Mutations in a minibinder against the antitoxin HicB

The starting design is a 73-residue minibinder that lies against a strand and a helix of the bacterial antitoxin HicB. All structures and binding outcomes here are computed, not measured.

Target: MSDNKYEINIVPNPHGGFYARIPDFPAIFTGGATAKEALRNAQEAIELMIEELEAEGEPLPEPKSTFSGHCNIRIPKELHRLLSRRAQEEGVSLNAVINYLLTRAVSREKASKRL

Starting binder: MSEIEKRAKEEVYFSINVMDPDNPDVRDENGEVVLSKIEIREEEKGGSVRVYIEARSPKNPKKRYLFIFTLPR

Folding the sequences together gives this model.
């Protein structure tokens, strides 16, 4: 229960008090007069949402704080050139081509059966 | 309905406008939020209540919104 993997950002409310931003659960709205109340309410809201998702057989969101979407890799120079050329030909960013191709490849590896 | 329910509904609209002002889909065509559940709980110290509120998207009833606030009595 105390092992919460989901980020909770406590933010001062310009109109008084605090609210909690929970990037992984955008459907949760919570706050309080103090940061402690807002945090307590956010933690309980996450627990309730998890219980409901599990009861309905729905997947839990993967914590965004675990994976930033940023990683450092090194690729062969020839691959870099081919990807860059493809991006130019398609009129999109290099990042967009890479994301498209990796998403397609991962989807074909049967990871979808774990939904 | 009750005074706490009115204040809770006001807080729902306020929180949506502050935290997710761009196009929340919890509102119906009249701009109203349809609450499916409300639970009110007194705080142990007194002087305030915790309100648990669930709303559902009118166009996608499986999509749930959860609101939890501490309100003064």
């Amino acid at each position: 229960m105390s092992d919460n993997k989901y980020e909770i950002n406590i933010v001062p409310n310009p109109h008084g008090g605090f609210y909690a931003r929970i990037p992984d659960f955008p459907a949760i709205f919570t706050g309080g007069a103090t940061a402690k109340e807002a945090l307590r309410n956010a933690q309980e809201a996450i627990e309730l949402m998890i219980e409901e998702l599990e009861a309905e057989g729905e997947p839990l969101p993967e914590p965004k704080s675990t994976f930033s979407g940023h990683c450092n890799i090194r690729i062969p120079k020839e691959l870099h050139r081919l990807l860059s050329r493809r991006a130019q030909e398609e009129g999109v960013s290099l990042n967009a081509v890479i994301n498209y191709l990796l998403t397609r490849a991962v989807s074909r590896e049967k990871a979808s059966k774990r939904l | 309905m009750s005074e706490i329910e009115k204040r809770a509904k006001e807080e729902v609209y306020f929180s949506i406008n502050v935290m997710d002002p761009d196009n929340p889909d919890v509102r119906d065509e009249n701009g109203e939020v349809v609450l499916s559940k409300i639970e009110i709980r007194e705080e142990e110290k007194g002087g305030s209540v915790r309100v648990y509120i669930e709303a559902r998207s009118p166009k996608n009833p499986k999509k749930r919104y959860l609101f939890i606030f501490t309100l003064p009595r």

On the binder's third strand, Leu66 and Ile68 form backbone hydrogen bonds with target Ala27, Phe29 and Gly31. The binder's first helix covers target Tyr19 and Phe29, while its sheet faces the target helix carrying Arg40, Glu44, Glu52 and Glu56. Every mutation is in the binder, and the start is the first running best.

Trial 1. Q: How would you characterise the effect of Arg64 to Ile with Ile68 to Arg? A: Predicted binding suffers greatly. Binder Arg64 normally pairs with target Glu52 and Glu56, and binder Ile68 rests on target Asn41 and Ala45. The variant has no reliable pose; lost salt bridges or a buried charge could be responsible.

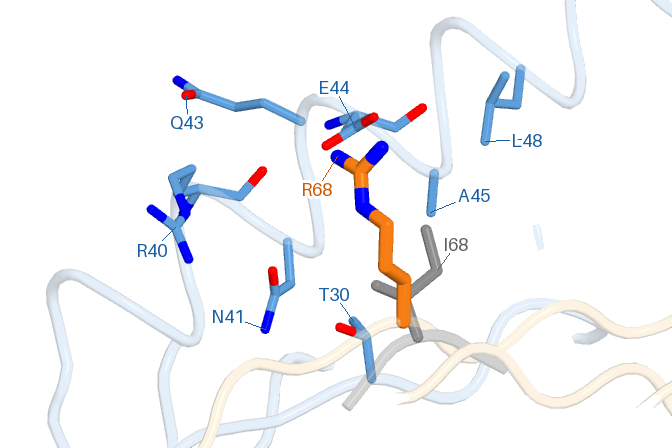
Ile68 to Arg, overlaid on the earlier pose near target Asn41 and Ala45, with the old side chain gray, the new orange and target residues blue. These views use one predicted model apiece and draw its polar contacts as dashes; the discussion ignores those that don't recur across predictions.

Trial 2. Q: How does Glu54 to Arg alter recognition of the target? A: Predicted recognition worsens sharply. Binder Glu54, on the second strand, sits near the like-charged target Glu52, so reversing its charge looks helpful. Yet the variant cannot be placed confidently, and the contacts do not explain why.

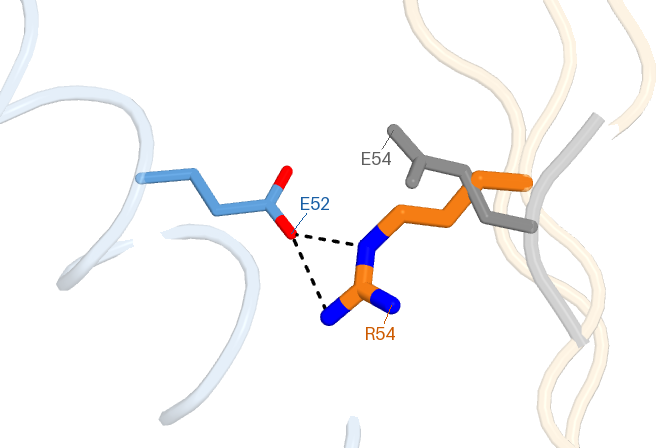
Glu54 to Arg beside target Glu52.

Trial 3. Q: Imagine the running best with only Arg50 to His. How would its affinity compare? A: Expected affinity is lower, and the pose is uncertain. From the binder's second strand, Arg50 hydrogen-bonds to target Asn41 and pairs with target Glu44. Histidine, shorter and mostly neutral, probably cannot do both.

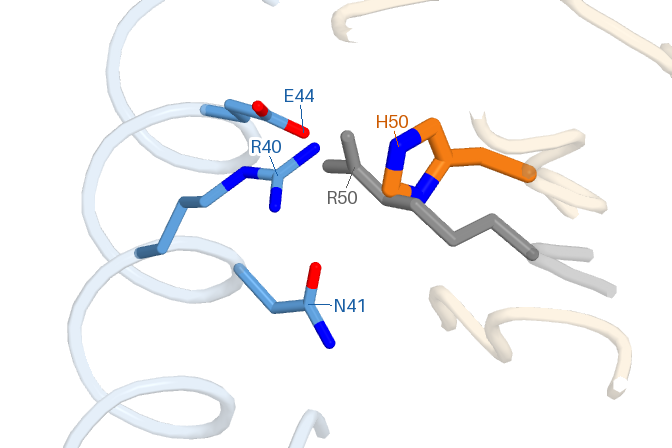
Arg50 to His near target Arg40, Asn41 and Glu44.

Trial 4. Q: Could you say whether the binder attaches better after Met19 to Leu? A: Yes, it is predicted to attach better, and the mutation is kept. This helix position still contacts target Tyr19 and Phe29, though its backbone hydrogen bond to target Arg21 drops away. Less flexible than methionine, leucine may settle more readily against the aromatic rings. Elsewhere, binder Arg56 gains a salt bridge to target Glu52.

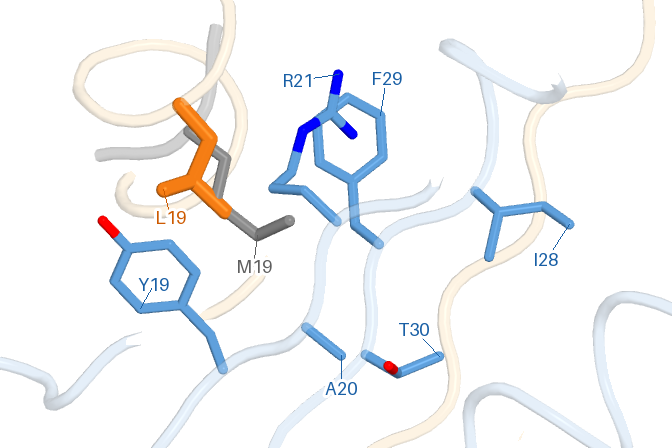
Met19 to Leu among target Tyr19, Arg21 and Phe29.

Trial 5. Q: What do Lys45 to Glu and Glu54 to Arg do to binding? A: They greatly weaken predicted binding. Neither strand residue holds a steady target contact in the running best, and the variant has no dependable pose, so the cause is unclear.

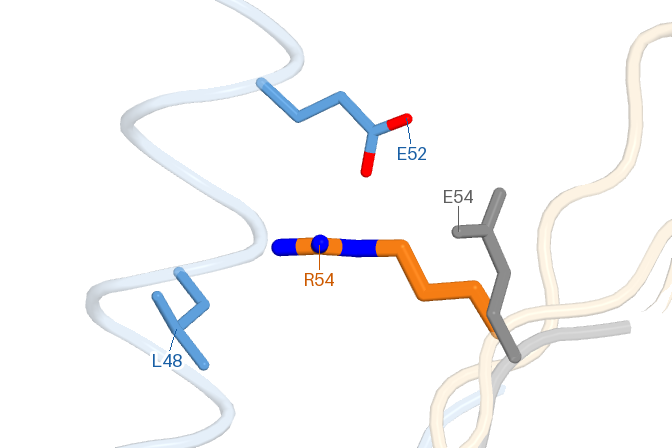
Glu54 to Arg near target Leu48 and Glu52.

Trial 6. Q: Gain, loss or no change from Arg56 to Asp with Arg64 to Ala? A: A predicted gain, and both carry forward. Each position gives up a salt bridge to target Glu52, while binder Glu11 gains a hydrogen bond to target Tyr19 and binder Ser15 comes against that ring. A better-seated helix may outweigh the lost bridges, but neither mutation can be credited alone.

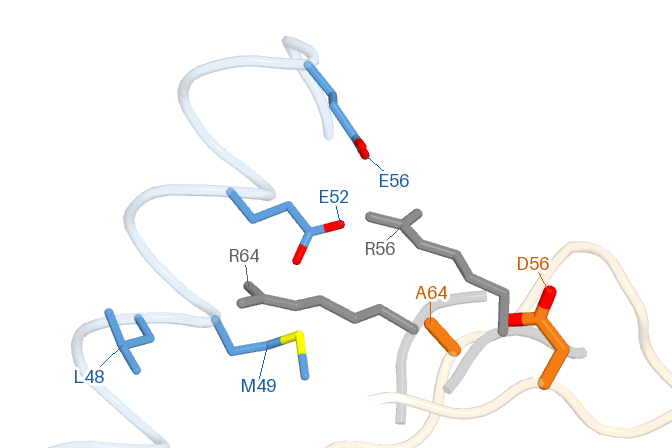
Arg56 to Asp and Arg64 to Ala near target Met49, Glu52 and Glu56.

Trial 7. Q: How would you characterise Glu54 to Arg in this background? A: It is computed to be strongly unfavourable. Binder Arg54 pairs with target Glu52, where the glutamate has no steady contact. However, binder Leu19, Asp20 and Tyr52 lose target Val11, Arg21 and Leu48, respectively, which may cost more than the bridge provides.

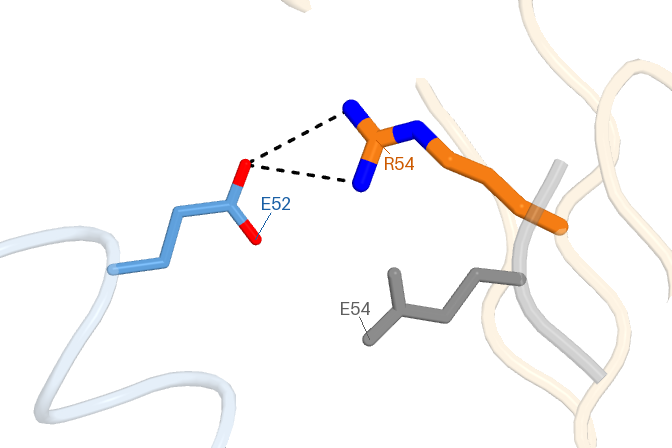
Glu54 to Arg beside target Glu52, with the old binder overlaid on the new pose.

Trial 8. Q: How do Glu11 to Ala, Ile68 to Val and Phe69 to Leu alter recognition? A: Modelled recognition becomes far worse, with no trustworthy pose. Beforehand, binder Glu11 and Phe69 both touch target Tyr19, and binder Ile68 meets target Asn41 and Ala45. Each replacement is smaller, so together they may leave gaps.

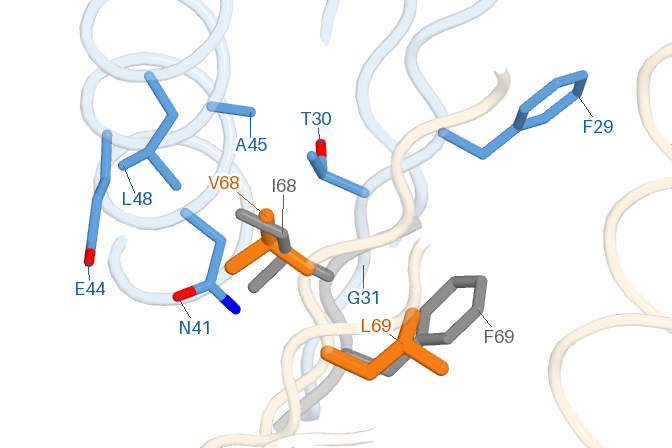
Ile68 to Val and Phe69 to Leu near target Thr30, Gly31, Asn41 and Ala45.

Trial 9. Q: Suppose only Ile16 to Thr is made. How would affinity compare? A: Predicted affinity is much lower, and placement is uncertain. Ile16, in the binder's helix, lies against target Phe29. A smaller, more polar threonine probably covers that ring poorly.

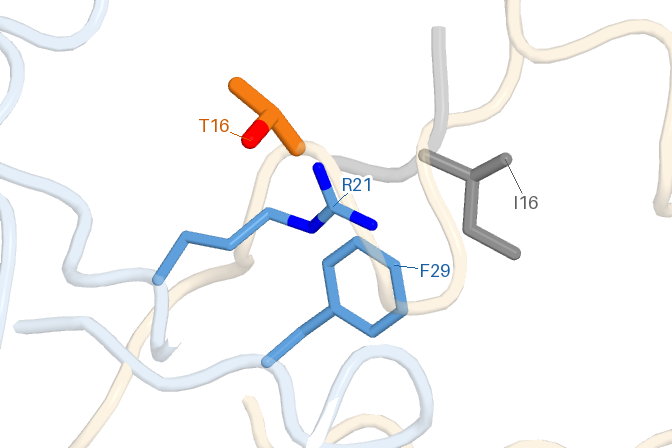
Ile16 to Thr, overlaid on the earlier pose near target Arg21 and Phe29.

Trial 10. Q: Does the binder attach better after Phe14 to Leu, Leu19 to Lys and Arg50 to Leu? A: No, it is predicted to attach far less well, without a clear pose. In the running best, binder Phe14 touches target His15 and Tyr19, binder Leu19 nestles among target Val11, Tyr19, Arg21 and Phe29, and binder Arg50 pairs with target Glu44. Lost ring contact, a charge in a greasy patch and a missing bridge could all contribute.

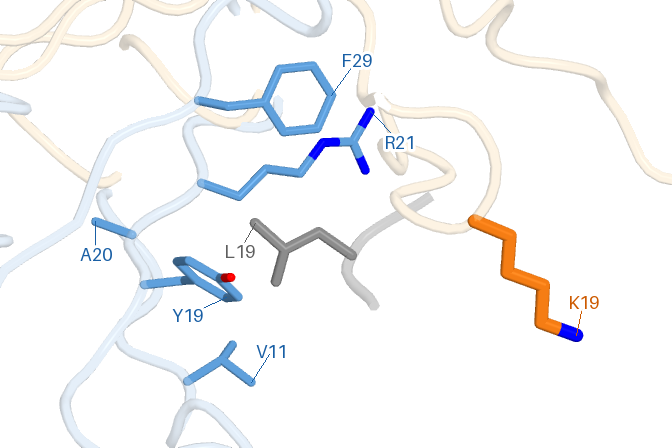
Leu19 to Lys, overlaid on the earlier pose among target Val11, Tyr19, Arg21 and Phe29.

Trial 11. Q: What do Ser15 to Ala and Ala64 to Arg do to binding? A: They strengthen predicted binding, and both join the running best. Binder Ala15 keeps serine's contact with target Tyr19, while binder Arg64 only grazes target Ala27 and Met49. Alanine may stabilise the helix and suit the ring, though its effect is not isolated.

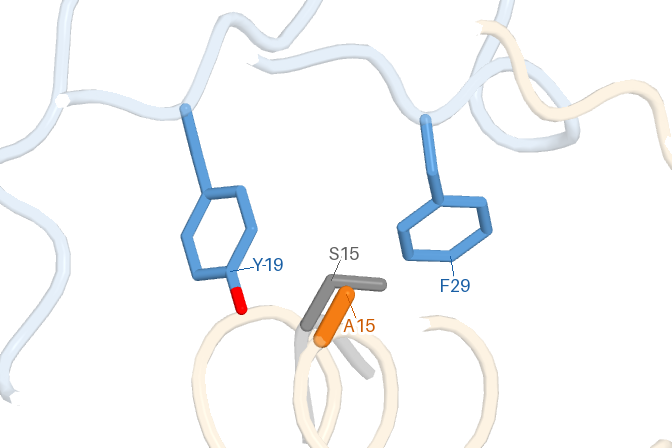
Ser15 to Ala near target Tyr19 and Phe29.

Trial 12. Q: Gain, loss or no change from Lys45 to Glu with Asp56 to Arg? A: Essentially no predicted change, so neither is kept. These positions lack steady target contacts both before and after.

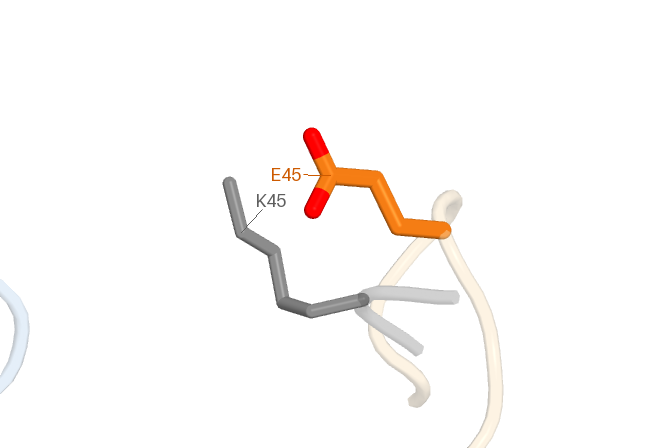
Lys45 to Glu, with the old binder overlaid on the new pose and no target residue near enough to draw.

Trial 13. Q: How would you characterise Leu66 to Tyr, Ile68 to Phe and Phe69 to Tyr together? A: Computed binding suffers badly, and no reliable pose emerges. Binder Leu66 and Ile68 normally fit against the target helix around Ala45, while binder Phe69 covers target Thr30 and Gly31. Bulkier side chains may push the paired strands apart.

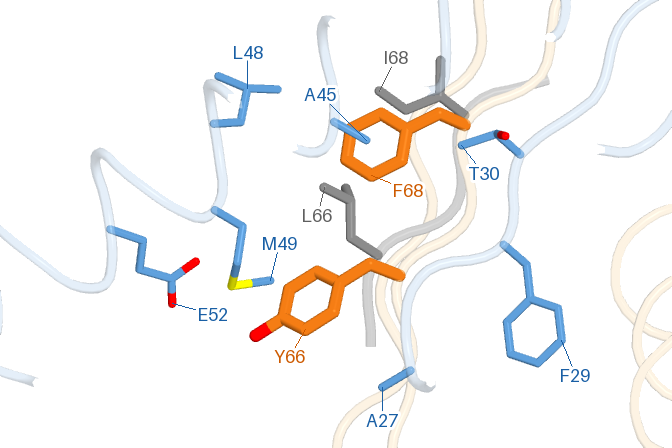
Leu66 to Tyr and Ile68 to Phe near target Phe29, Ala45, Leu48 and Met49.

Trial 14. Q: How does Glu54 to Arg alter recognition in this background? A: Predicted recognition is about unchanged, and the running best stands. A salt bridge replaces the like-charge pairing with target Glu52, and binder Arg64 reaches target Glu56. The contacts do not show why the earlier penalty disappears.

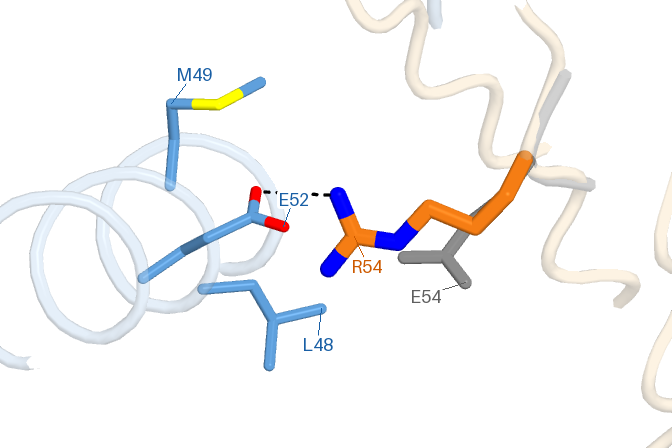
Glu54 to Arg near target Leu48, Met49 and Glu52.

Trial 15. Q: Imagine Lys9 to Ile, Lys45 to Glu and Glu54 to Arg together. How would affinity compare? A: Expected affinity is higher, and all are kept. Binder position 45, previously unengaged, now pairs with target Arg40, while binder Arg54 and Arg64 pair with target Glu52 and Glu56. Binder position 9 has no steady target contact either way. Better charge matching may help, as may an indirect effect of the isoleucine.

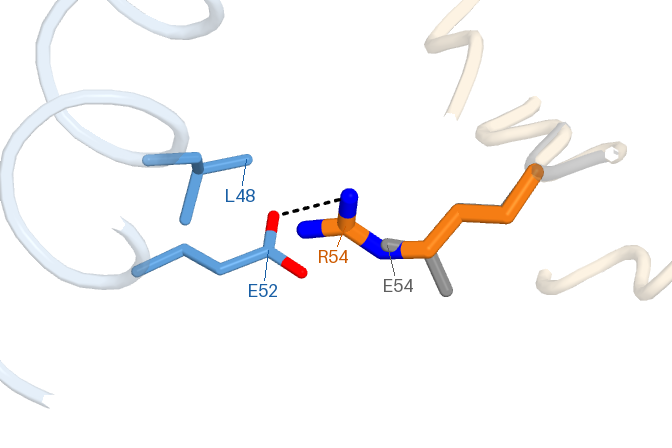
Glu54 to Arg beside target Leu48 and Glu52.

Trial 16. Q: Does the binder attach better after Ile4 to Leu and Arg64 to Lys? A: No, it is predicted to attach about as before, and neither is kept. Binder position 4 stays off the interface. Binder Lys64 lacks arginine's bridges to target Glu52 and Glu56, suggesting they add little.

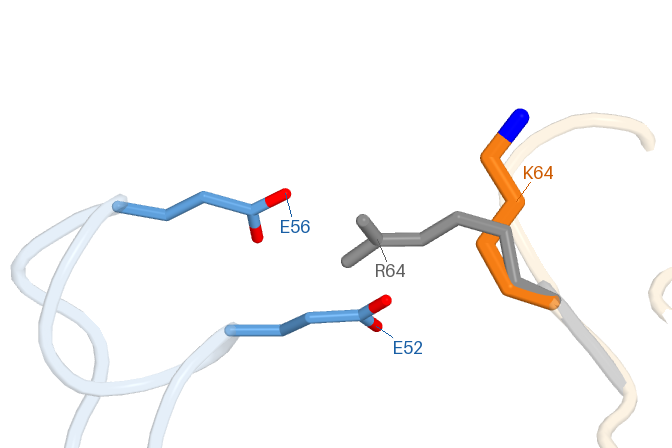
Arg64 to Lys near target Glu52 and Glu56.

The best design overall comes from trial 15 and is predicted to bind far better than the start. It carries Lys9 to Ile, Ser15 to Ala, Met19 to Leu, Lys45 to Glu, Glu54 to Arg and Arg56 to Asp.

Final binder: MSEIEKRAIEEVYFAINVLDPDNPDVRDENGEVVLSKIEIREEEEGGSVRVYIRADSPKNPKKRYLFIFTLPR

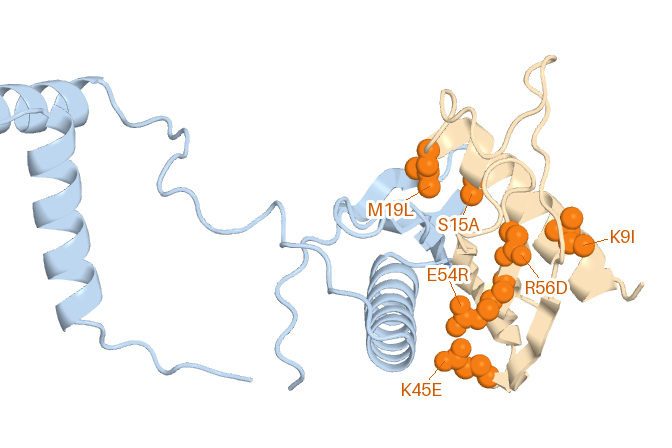
The final complex, with the target pale blue, the binder pale orange and side chains that differ from the start as orange spheres.

The predictions favour a binder strand paired with the target from Ala27 to Gly31, with Leu66, Ile68 and Phe69 on the binder side. Over target Tyr19 and Phe29, they favour a nonpolar binder face of Phe14, Ala15, Ile16 and Leu19, with Glu11 hydrogen-bonding at its edge. Single mutations support binder Ile16, Leu19 and Arg50, whose long, positive side chain reaches target Asn41 and Glu44.

Other charges depend on context. Binder Glu45 and Arg54 complement target Arg40 and Glu52 but accompany a predicted gain only in combination, and binder position 64 tolerates lysine or, alongside Asp56, alanine. The predictions argue against shrinking, enlarging or charging the strand's core, making the helix face more polar, or assuming that an added salt bridge is enough.